Interviewer: What surface of the target does the binder cover?

Designer: A helical face of an Hpt domain-containing protein from Enterobacterales, where phenylalanines and leucines lie beside a few positively charged side chains. The structures and binding changes we discuss are all computed, and none is measured.

Interviewer: The target sequence is: MSDPSFFQRFYVALEAYLQQAETEVRNGNLSAACKIAHKMLGLCQLFGTAEQTALCEQAENSQSLPNLRMILGDLRKMLTDNKSDRQ

The starting binder is a nanobody, numbered straight along its chain rather than by an antibody scheme: EVQLVESGGGLVQPGGSLRLSCAASGYTVSDEWHGWYRQAPGKGREFVAAIDPDGSTRYADSVKGRFTISRDNSKNTVYLQMNSLRAEDTAVYYCAALDLDGFGRIYWGQGTQVTVSS

Predicted complex (target, then binder):
Amino acid sequence: MSDPSFFQRFYVALEAYLQQAETEVRNGNLSAACKIAHKMLGLCQLFGTAEQTALCEQAENSQSLPNLRMILGDLRKMLTDNKSDRQ
Amino acid sequence: EVQLVESGGGLVQPGGSLRLSCAASGYTVSDEWHGWYRQAPGKGREFVAAIDPDGSTRYADSVKGRFTISRDNSKNTVYLQMNSLRAEDTAVYYCAALDLDGFGRIYWGQGTQVTVSS
Repeated sequence: MSDPSFFQRFYVALEAYLQQAETEVRNGNLSAACKIAHKMLGLCQLFGTAEQTALCEQAENSQSLPNLRMILGDLRKMLTDNKSDRQ
Repeated sequence: EVQLVESGGGLVQPGGSLRLSCAASGYTVSDEWHGWYRQAPGKGREFVAAIDPDGSTRYADSVKGRFTISRDNSKNTVYLQMNSLRAEDTAVYYCAALDLDGFGRIYWGQGTQVTVSS
């Protein structure tokens, strides 16, 4: 009940927001993508790692689409690695 | 307007029990993620327990097996049952909620003091 289900739902939620942010970047919507990154930051601040939190903080503070795309890529790589480690 | 009010703290002997309550208003507790955090004097806030919208829970290693987070949706309240209390559990305990339906803001209560002493 406790550990595996909570982590699974945390990563599912974080992945869903990451996908939405990636879509907004593809559509050229910097402001919308940063707002989604702010929601990701809240999740990570309460329940994530320091590394996850730092990347989300960088994402929400991004001033350009190229920079934000790079940070979201880093986030995706980190989430893919963490999911594999848990399996 | 989101508000969280903690209650149930107090002075208790080692080995005793307390139940903390976090009464929420301005949103439905079953819709959001909640956590309990604590802060001892001179230290940063540390994670204690969390519950997600589906009711799945997570605990800090230091409290696992002794503390239980739960909620009562009919009372819009989140609980922390604390058993087998130790002196190192002495802290101000804070309830937190993450408002993902809104702007992703973290809301904190004002805290309730738990003191474990002989």

How do they meet?

Designer: The binder's Trp33, in CDR1, rests against the target's Phe6, Arg9, Phe10, Leu43 and Phe47. CDR2 covers Phe6, and its Asp52 and Asp54 form salt bridges with Arg9. CDR3 lies along the target from Lys39 to Leu46, and framework Tyr37 and Trp108 also meet Leu46. Each variant is compared with the incumbent, the best design so far, which is initially this one.

Interviewer: What is the expected outcome of changing the binder's arginine 58 to histidine?

Designer: Binding is likely comparable, so the incumbent stays. Either CDR2 side chain lies against the target's Phe6 and Phe7, which suggests that arginine's charge is dispensable here. The binder's Tyr59 also picks up the target's Met1, to no evident benefit.

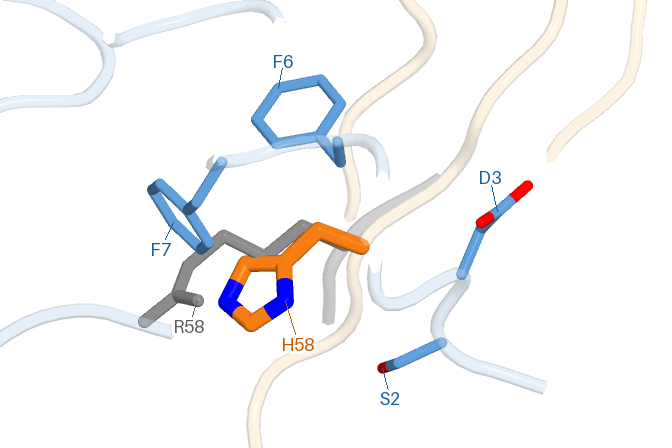
Arginine 58 to histidine near the target's Phe6 and Phe7, with the old side chain gray, the new one orange and target residues blue. Throughout, dashed lines are the polar contacts of just the one model drawn; some don't hold up in repeat predictions, and the text doesn't count them.

Interviewer: Does isoleucine 106 to tyrosine make a better binder?

Designer: No, it is predicted to be far poorer. Ile106, in CDR3, fits against the target's Gly42, Gln45 and Leu46, while the variant has no reliable placement. A long aromatic ring may be too bulky so close to the helix.

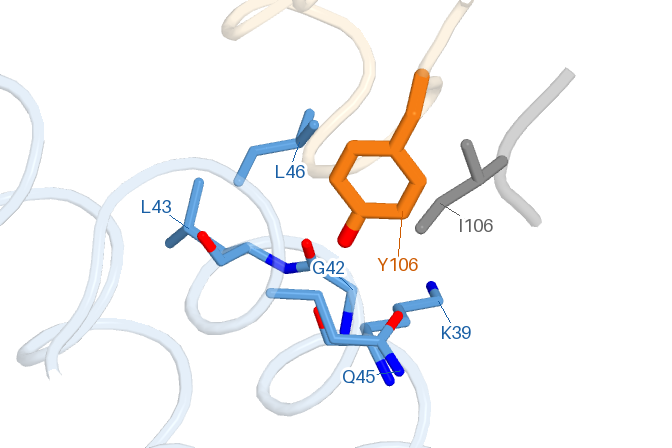
Isoleucine 106 to tyrosine, with the target's Gly42, Gln45 and Leu46.

Interviewer: Does glycine 104 to alanine make the association less stable?

Designer: Yes, much less stable in the prediction. This CDR3 glycine only grazes the target's His38, Lys39 and Gly42, yet with alanine the binding arrangement becomes uncertain. The loop may need glycine's backbone freedom, or lack room for a methyl group.

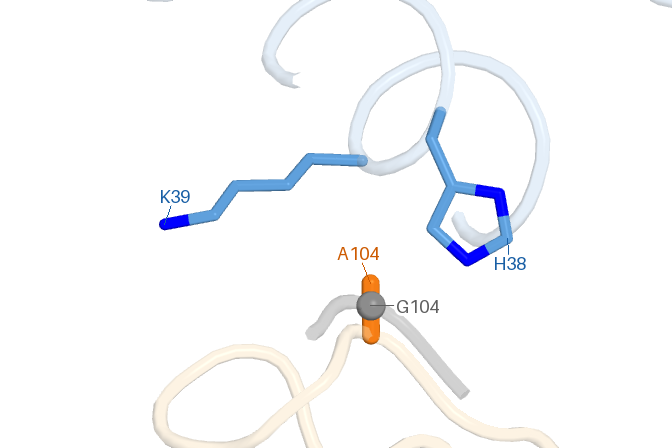
Glycine 104 to alanine, with the target's His38 and Lys39.

Interviewer: Is the glycine 102 to alanine variant a stronger binder or a weaker one?

Designer: A weaker one, as modelled. Gly102, also in CDR3, just brushes the target's Lys39, and the variant cannot be positioned with confidence. So light a contact hardly explains the loss, and I suspect a change in loop shape.

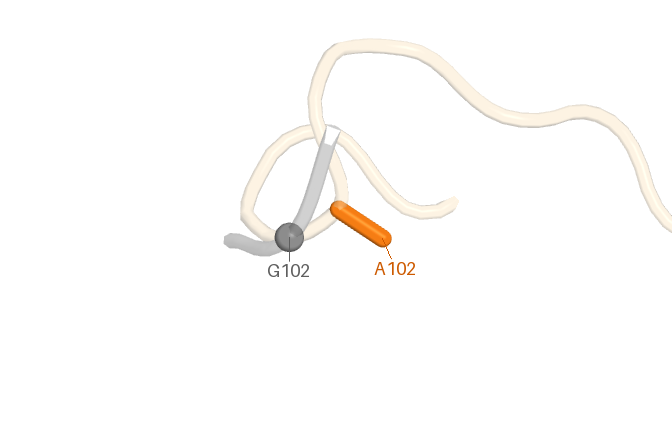
Glycine 102 to alanine, with no target residue near enough to draw.

Interviewer: Could tryptophan 33 to leucine boost affinity?

Designer: No, it is expected to reduce it sharply. Tryptophan bridges the target's Phe6, Arg9 and Phe10 on one side and Leu43 and Phe47 on the other, and the leucine variant finds no dependable fit. Leucine is hydrophobic too, but probably too small to span that patch.

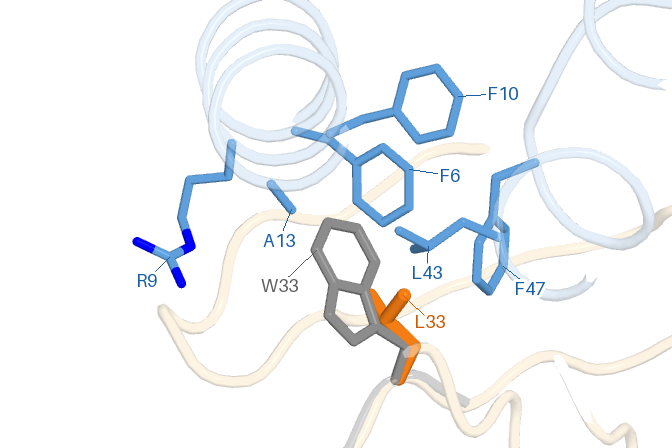
Tryptophan 33 to leucine, laid onto the earlier design's pose, with the target's Phe6, Phe10, Leu43 and Phe47.

Interviewer: How should alanine 50 to leucine compare with the incumbent?

Designer: Binding is likely to be badly impaired. Ala50, in CDR2, tucks against the target's Phe6 and Phe47, and no convincing complex emerges with leucine. A methyl group seems to fill the available space, so a longer side chain would crowd the rings.

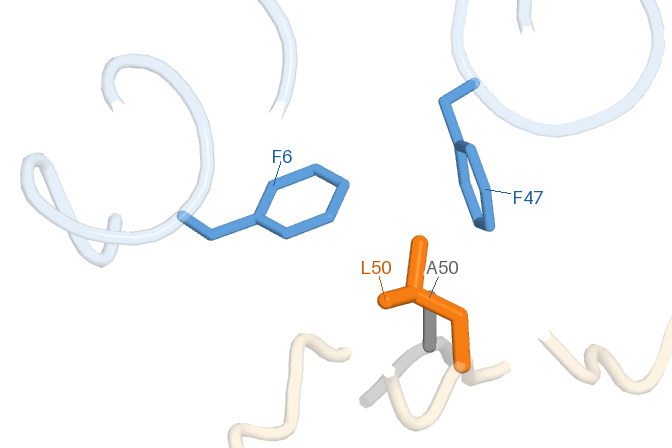
Alanine 50 to leucine, with the target's Phe6 and Phe47.

Interviewer: Is the threonine 57 to asparagine version a better binder?

Designer: No, they are predicted to be on par, and threonine stays. In CDR2, it skims the target's Ser2, Asp3 and Phe6, whereas Asn57 makes a backbone-to-backbone hydrogen bond with Asp3. Near the target's chain end, such a bond may merely replace one with water.

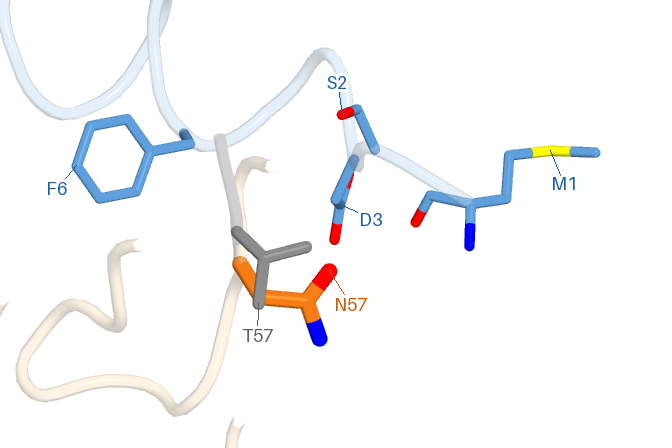
Threonine 57 to asparagine, with the target's Ser2, Asp3 and Phe6.

Interviewer: Does alanine 96 to aspartate destabilize the complex?

Designer: Yes, the computed association is far less stable. Ala96, at the base of CDR3, has only a faint contact with the target's Leu46, and the aspartate variant's placement is unresolved. Burying a charge beside that leucine is probably costly.

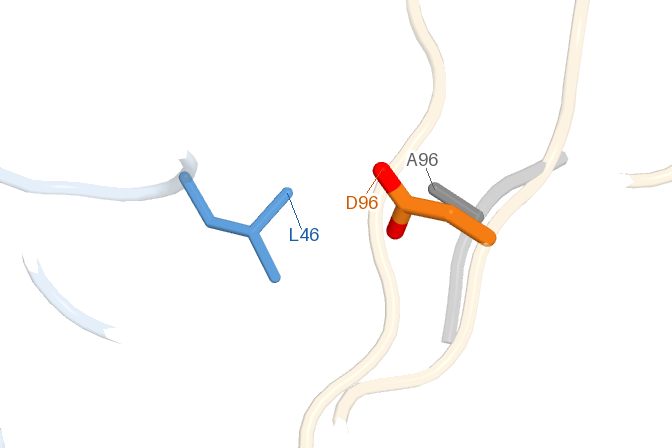
Alanine 96 to aspartate, with the target's Leu46.

Interviewer: Which describes leucine 98 to tryptophan, stronger or weaker?

Designer: Weaker, by prediction. Leu98, in CDR3, nestles against the target's Gly42 and Leu43, and the variant has no trustworthy arrangement. Glycine leaves a shallow space on the helix that may suit leucine better than a broad, rigid ring.

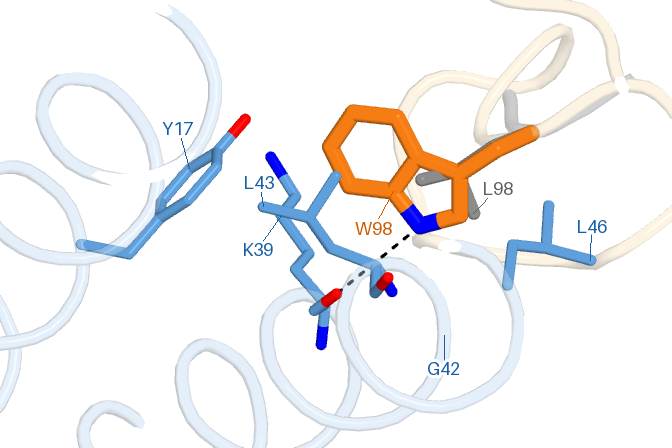
Leucine 98 to tryptophan, with the target's Gly42 and Leu43.

Interviewer: Could alanine 96 to serine raise affinity?

Designer: No, predicted binding stays level, so alanine remains. Serine grazes the target's Leu46 just as alanine does. A small neutral polar group is tolerated, which fits the idea that aspartate's trouble is its charge.

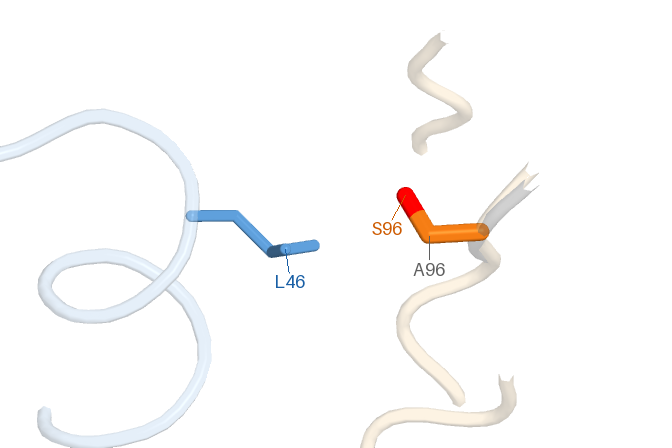
Alanine 96 to serine, with the target's Leu46.

Interviewer: What do you expect from leucine 98 to glutamine?

Designer: Binding is likely to be severely impaired. Leucine's fit against the target's Gly42 and Leu43 gives way to an uncertain complex. Glutamine is similar in size but polar and fares worse than tryptophan, so I infer that this position needs hydrophobicity as well as the right shape.

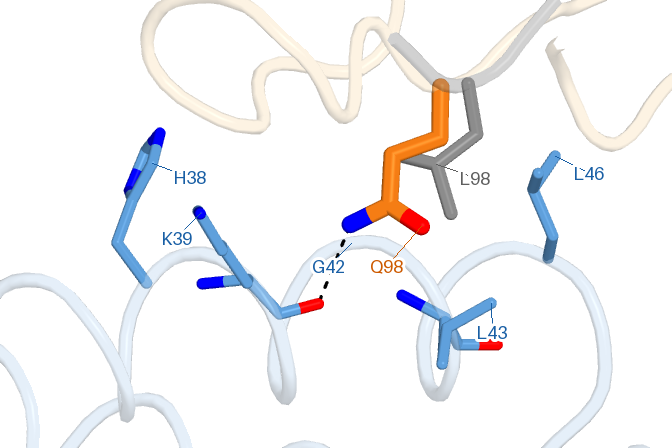
Leucine 98 to glutamine, with the target's Gly42 and Leu43.

Interviewer: Does serine 56 to valine give a better binder?

Designer: Yes, it is predicted to be better, and it becomes the incumbent. Ser56, in CDR2, meets only the target's Phe6, while valine also reaches Ser5 and Arg9. Its branched, nonpolar side chain plausibly covers the ring and the carbon stretch of the arginine more fully.

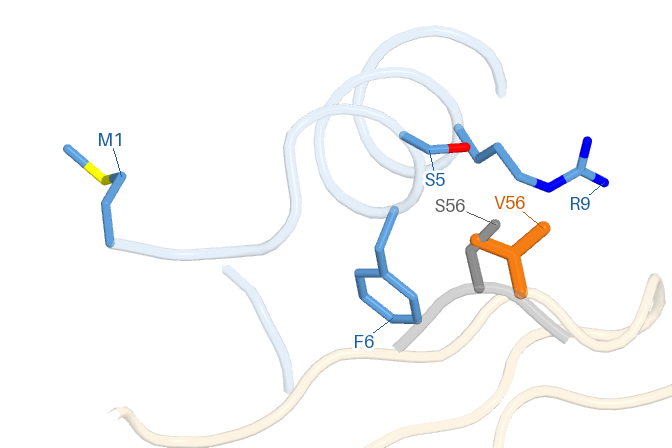
Serine 56 to valine, with the target's Ser5, Phe6 and Arg9.

Interviewer: Does tyrosine 59 to methionine make the association less stable?

Designer: No, the modelled association becomes more stable, so Met59 joins Val56 in the incumbent. Tyr59 meets the target's Ser2 in the starting design, but in this comparison neither side chain at this CDR2 position keeps a lasting target contact. The binder's own Phe47 does gain contact with the target's Phe47, so the benefit may be indirect.

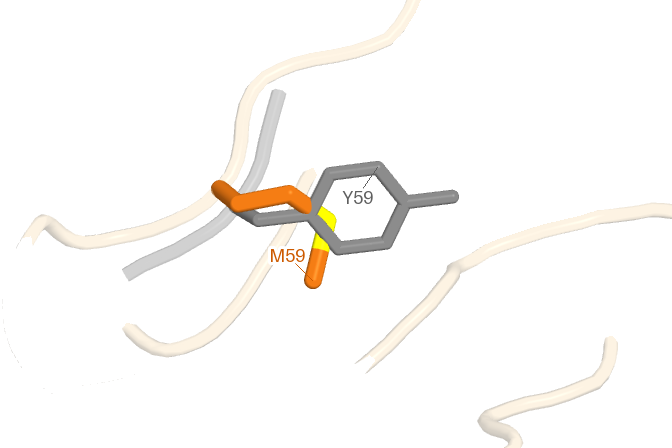
Tyrosine 59 to methionine, with no target residue within drawing range.

Interviewer: Is the alanine 96 to phenylalanine variant stronger or weaker?

Designer: Neither. It is predicted to bind equivalently and is not kept. Where alanine only brushes the target's Leu46, the ring lies against both Leu46 and Phe47. The binder's Leu98 also gains Leu46, but its Tyr37 loses its packing there, so gains and losses may cancel. Size alone evidently isn't the obstacle at this position.

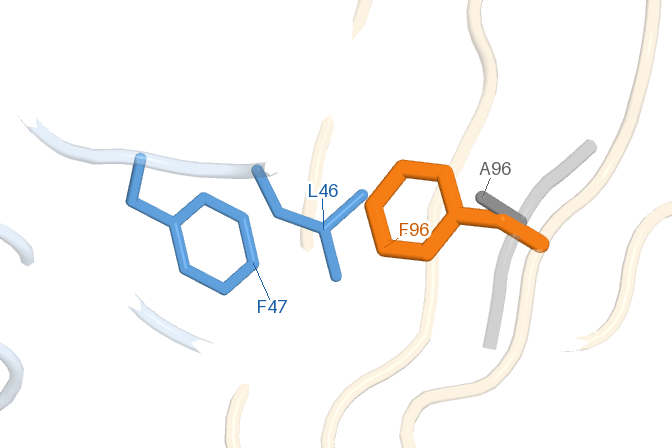
Alanine 96 to phenylalanine, with the target's Leu46 and Phe47.

Interviewer: Could valine 56 to proline boost binding?

Designer: No, it is expected to reduce it, and valine stays. Here valine contacts the target's Phe6 and Arg9, and proline adds Met1 and Ser5. The binder's Arg58 also reaches the target's Asp3, as does a backbone hydrogen bond from Met59. These extra contacts don't explain a loss, but proline may strain CDR2.

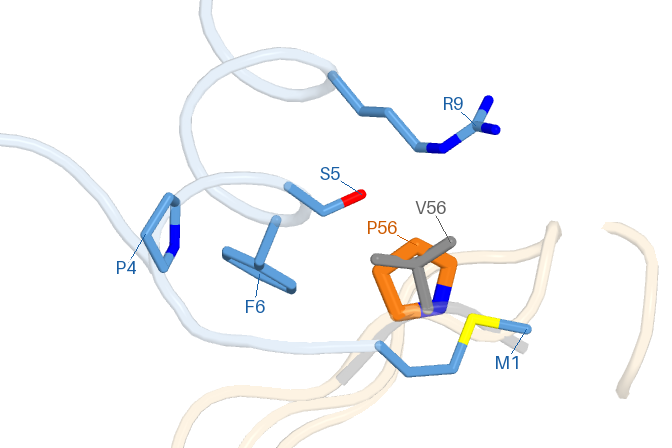
Valine 56 to proline, with the target's Met1, Ser5, Phe6 and Arg9.

Interviewer: What is the expected outcome of glycine 102 to tryptophan?

Designer: Binding is likely to be heavily impaired. Glycine's light touch on the target's Lys39 disappears, and tryptophan makes no persistent contact in return. Since alanine also does harm, the loop probably depends on a conformation that glycine adopts most easily.

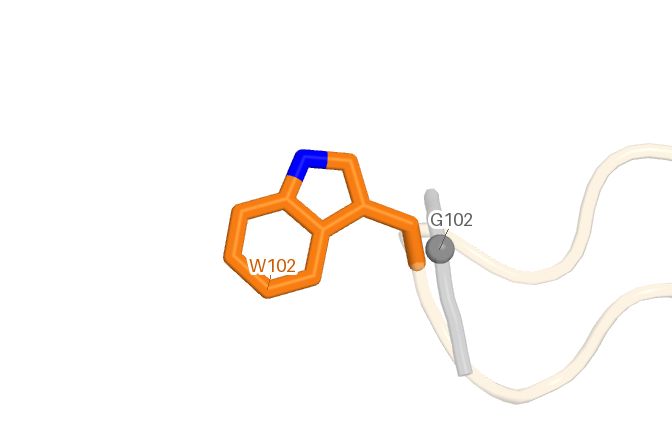
Glycine 102 to tryptophan, with no target residue close enough to show.

Interviewer: Is the histidine 34 to threonine version a better binder?

Designer: No, it is a far poorer one in the prediction. His34, in CDR1, has only marginal contact with the target's Phe47, and the variant lacks a credible placement. The contacts leave this unexplained, though histidine may help position the neighbouring Trp33.

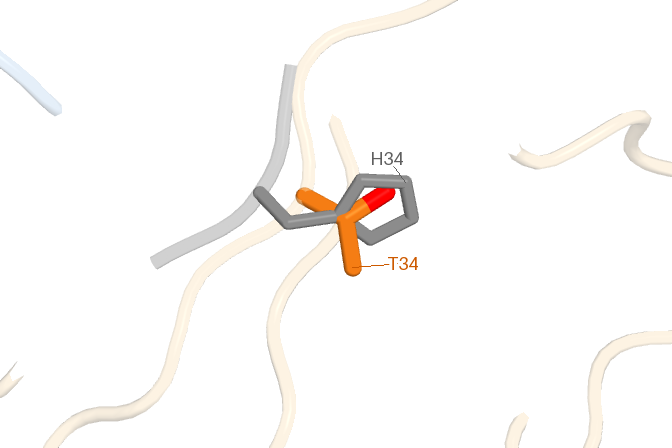
Histidine 34 to threonine, with no target residue near enough to appear.

Interviewer: Does tryptophan 33 to glutamine make the complex less stable?

Designer: Yes, it is computed to be far less stable. No well-defined fit replaces tryptophan's spread across the target's Phe6, Arg9, Phe10, Leu43 and Phe47. Polar glutamine and nonpolar leucine both fall well short, which points to a need for the large aromatic surface.

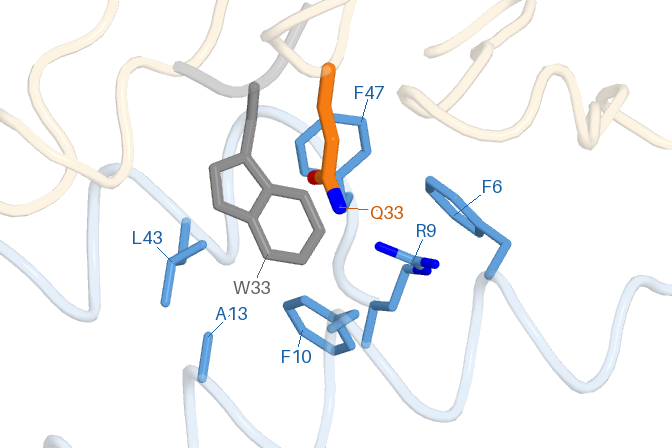
Tryptophan 33 to glutamine, with the target's Phe6, Arg9, Phe10, Leu43 and Phe47.

Interviewer: Does aspartate 101 to leucine make a stronger binder or a weaker one?

Designer: A stronger one, as predicted, and it becomes the incumbent. Neither side chain at this CDR3 position stays in contact with the target, so contacts don't account for the gain. Removing the charge might change how the loop settles.

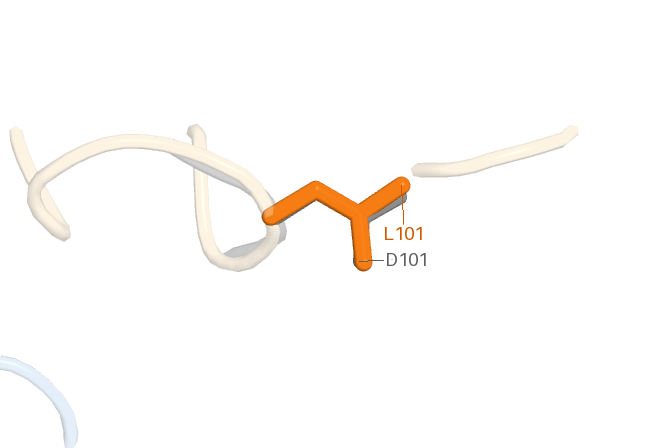
Aspartate 101 to leucine, with no target residue close enough to draw.

Interviewer: Which design is best overall?

Designer: The one combining serine 56 to valine, tyrosine 59 to methionine and aspartate 101 to leucine. It is predicted to bind far better than the starting design, with moderate confidence in the interface. Its sequence is: EVQLVESGGGLVQPGGSLRLSCAASGYTVSDEWHGWYRQAPGKGREFVAAIDPDGVTRMADSVKGRFTISRDNSKNTVYLQMNSLRAEDTAVYYCAALDLLGFGRIYWGQGTQVTVSS

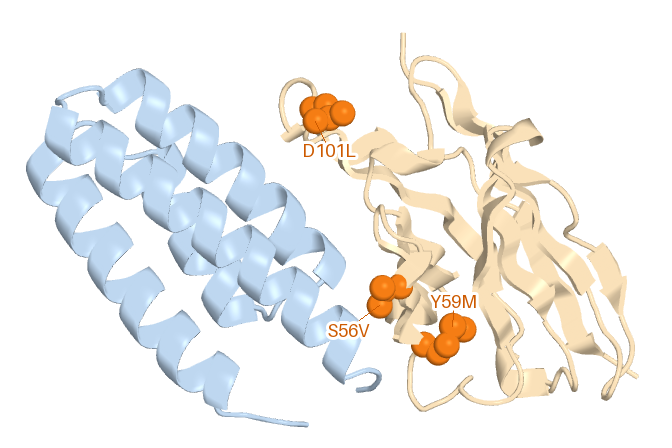
The whole final complex, with the target pale blue, the binder pale orange and the side chains that differ from the start as orange spheres.

Interviewer: What does this target want from a binder?

Designer: The predictions favor close, shape-matched hydrophobic cover. Around the target's Phe6 and Phe47, that means the binder's large Trp33 and small Ala50, with Val56 over Phe6 and Arg9. Along Gly42 to Leu46, it means medium aliphatic side chains, Leu98 and Ile106.

Other modelled contacts persist, though no substitution tests them. The binder's Asp52 and Asp54 pair with the target's Arg9. Its Leu100 lies against Tyr17, Lys39 and Leu43, with a backbone hydrogen bond to Lys39. Its Tyr37 and Trp108 cover Leu46, and Tyr37 bonds to that residue's backbone.

Within the binder, the predictions also favor keeping His34, Gly102 and Gly104, and adopting Met59 and Leu101, although these have little or no direct contact. They argue against shrinking Trp33, adding bulk at 50, 98 or 106, and placing a polar side chain at 98, a negative charge at 96 or proline at 56.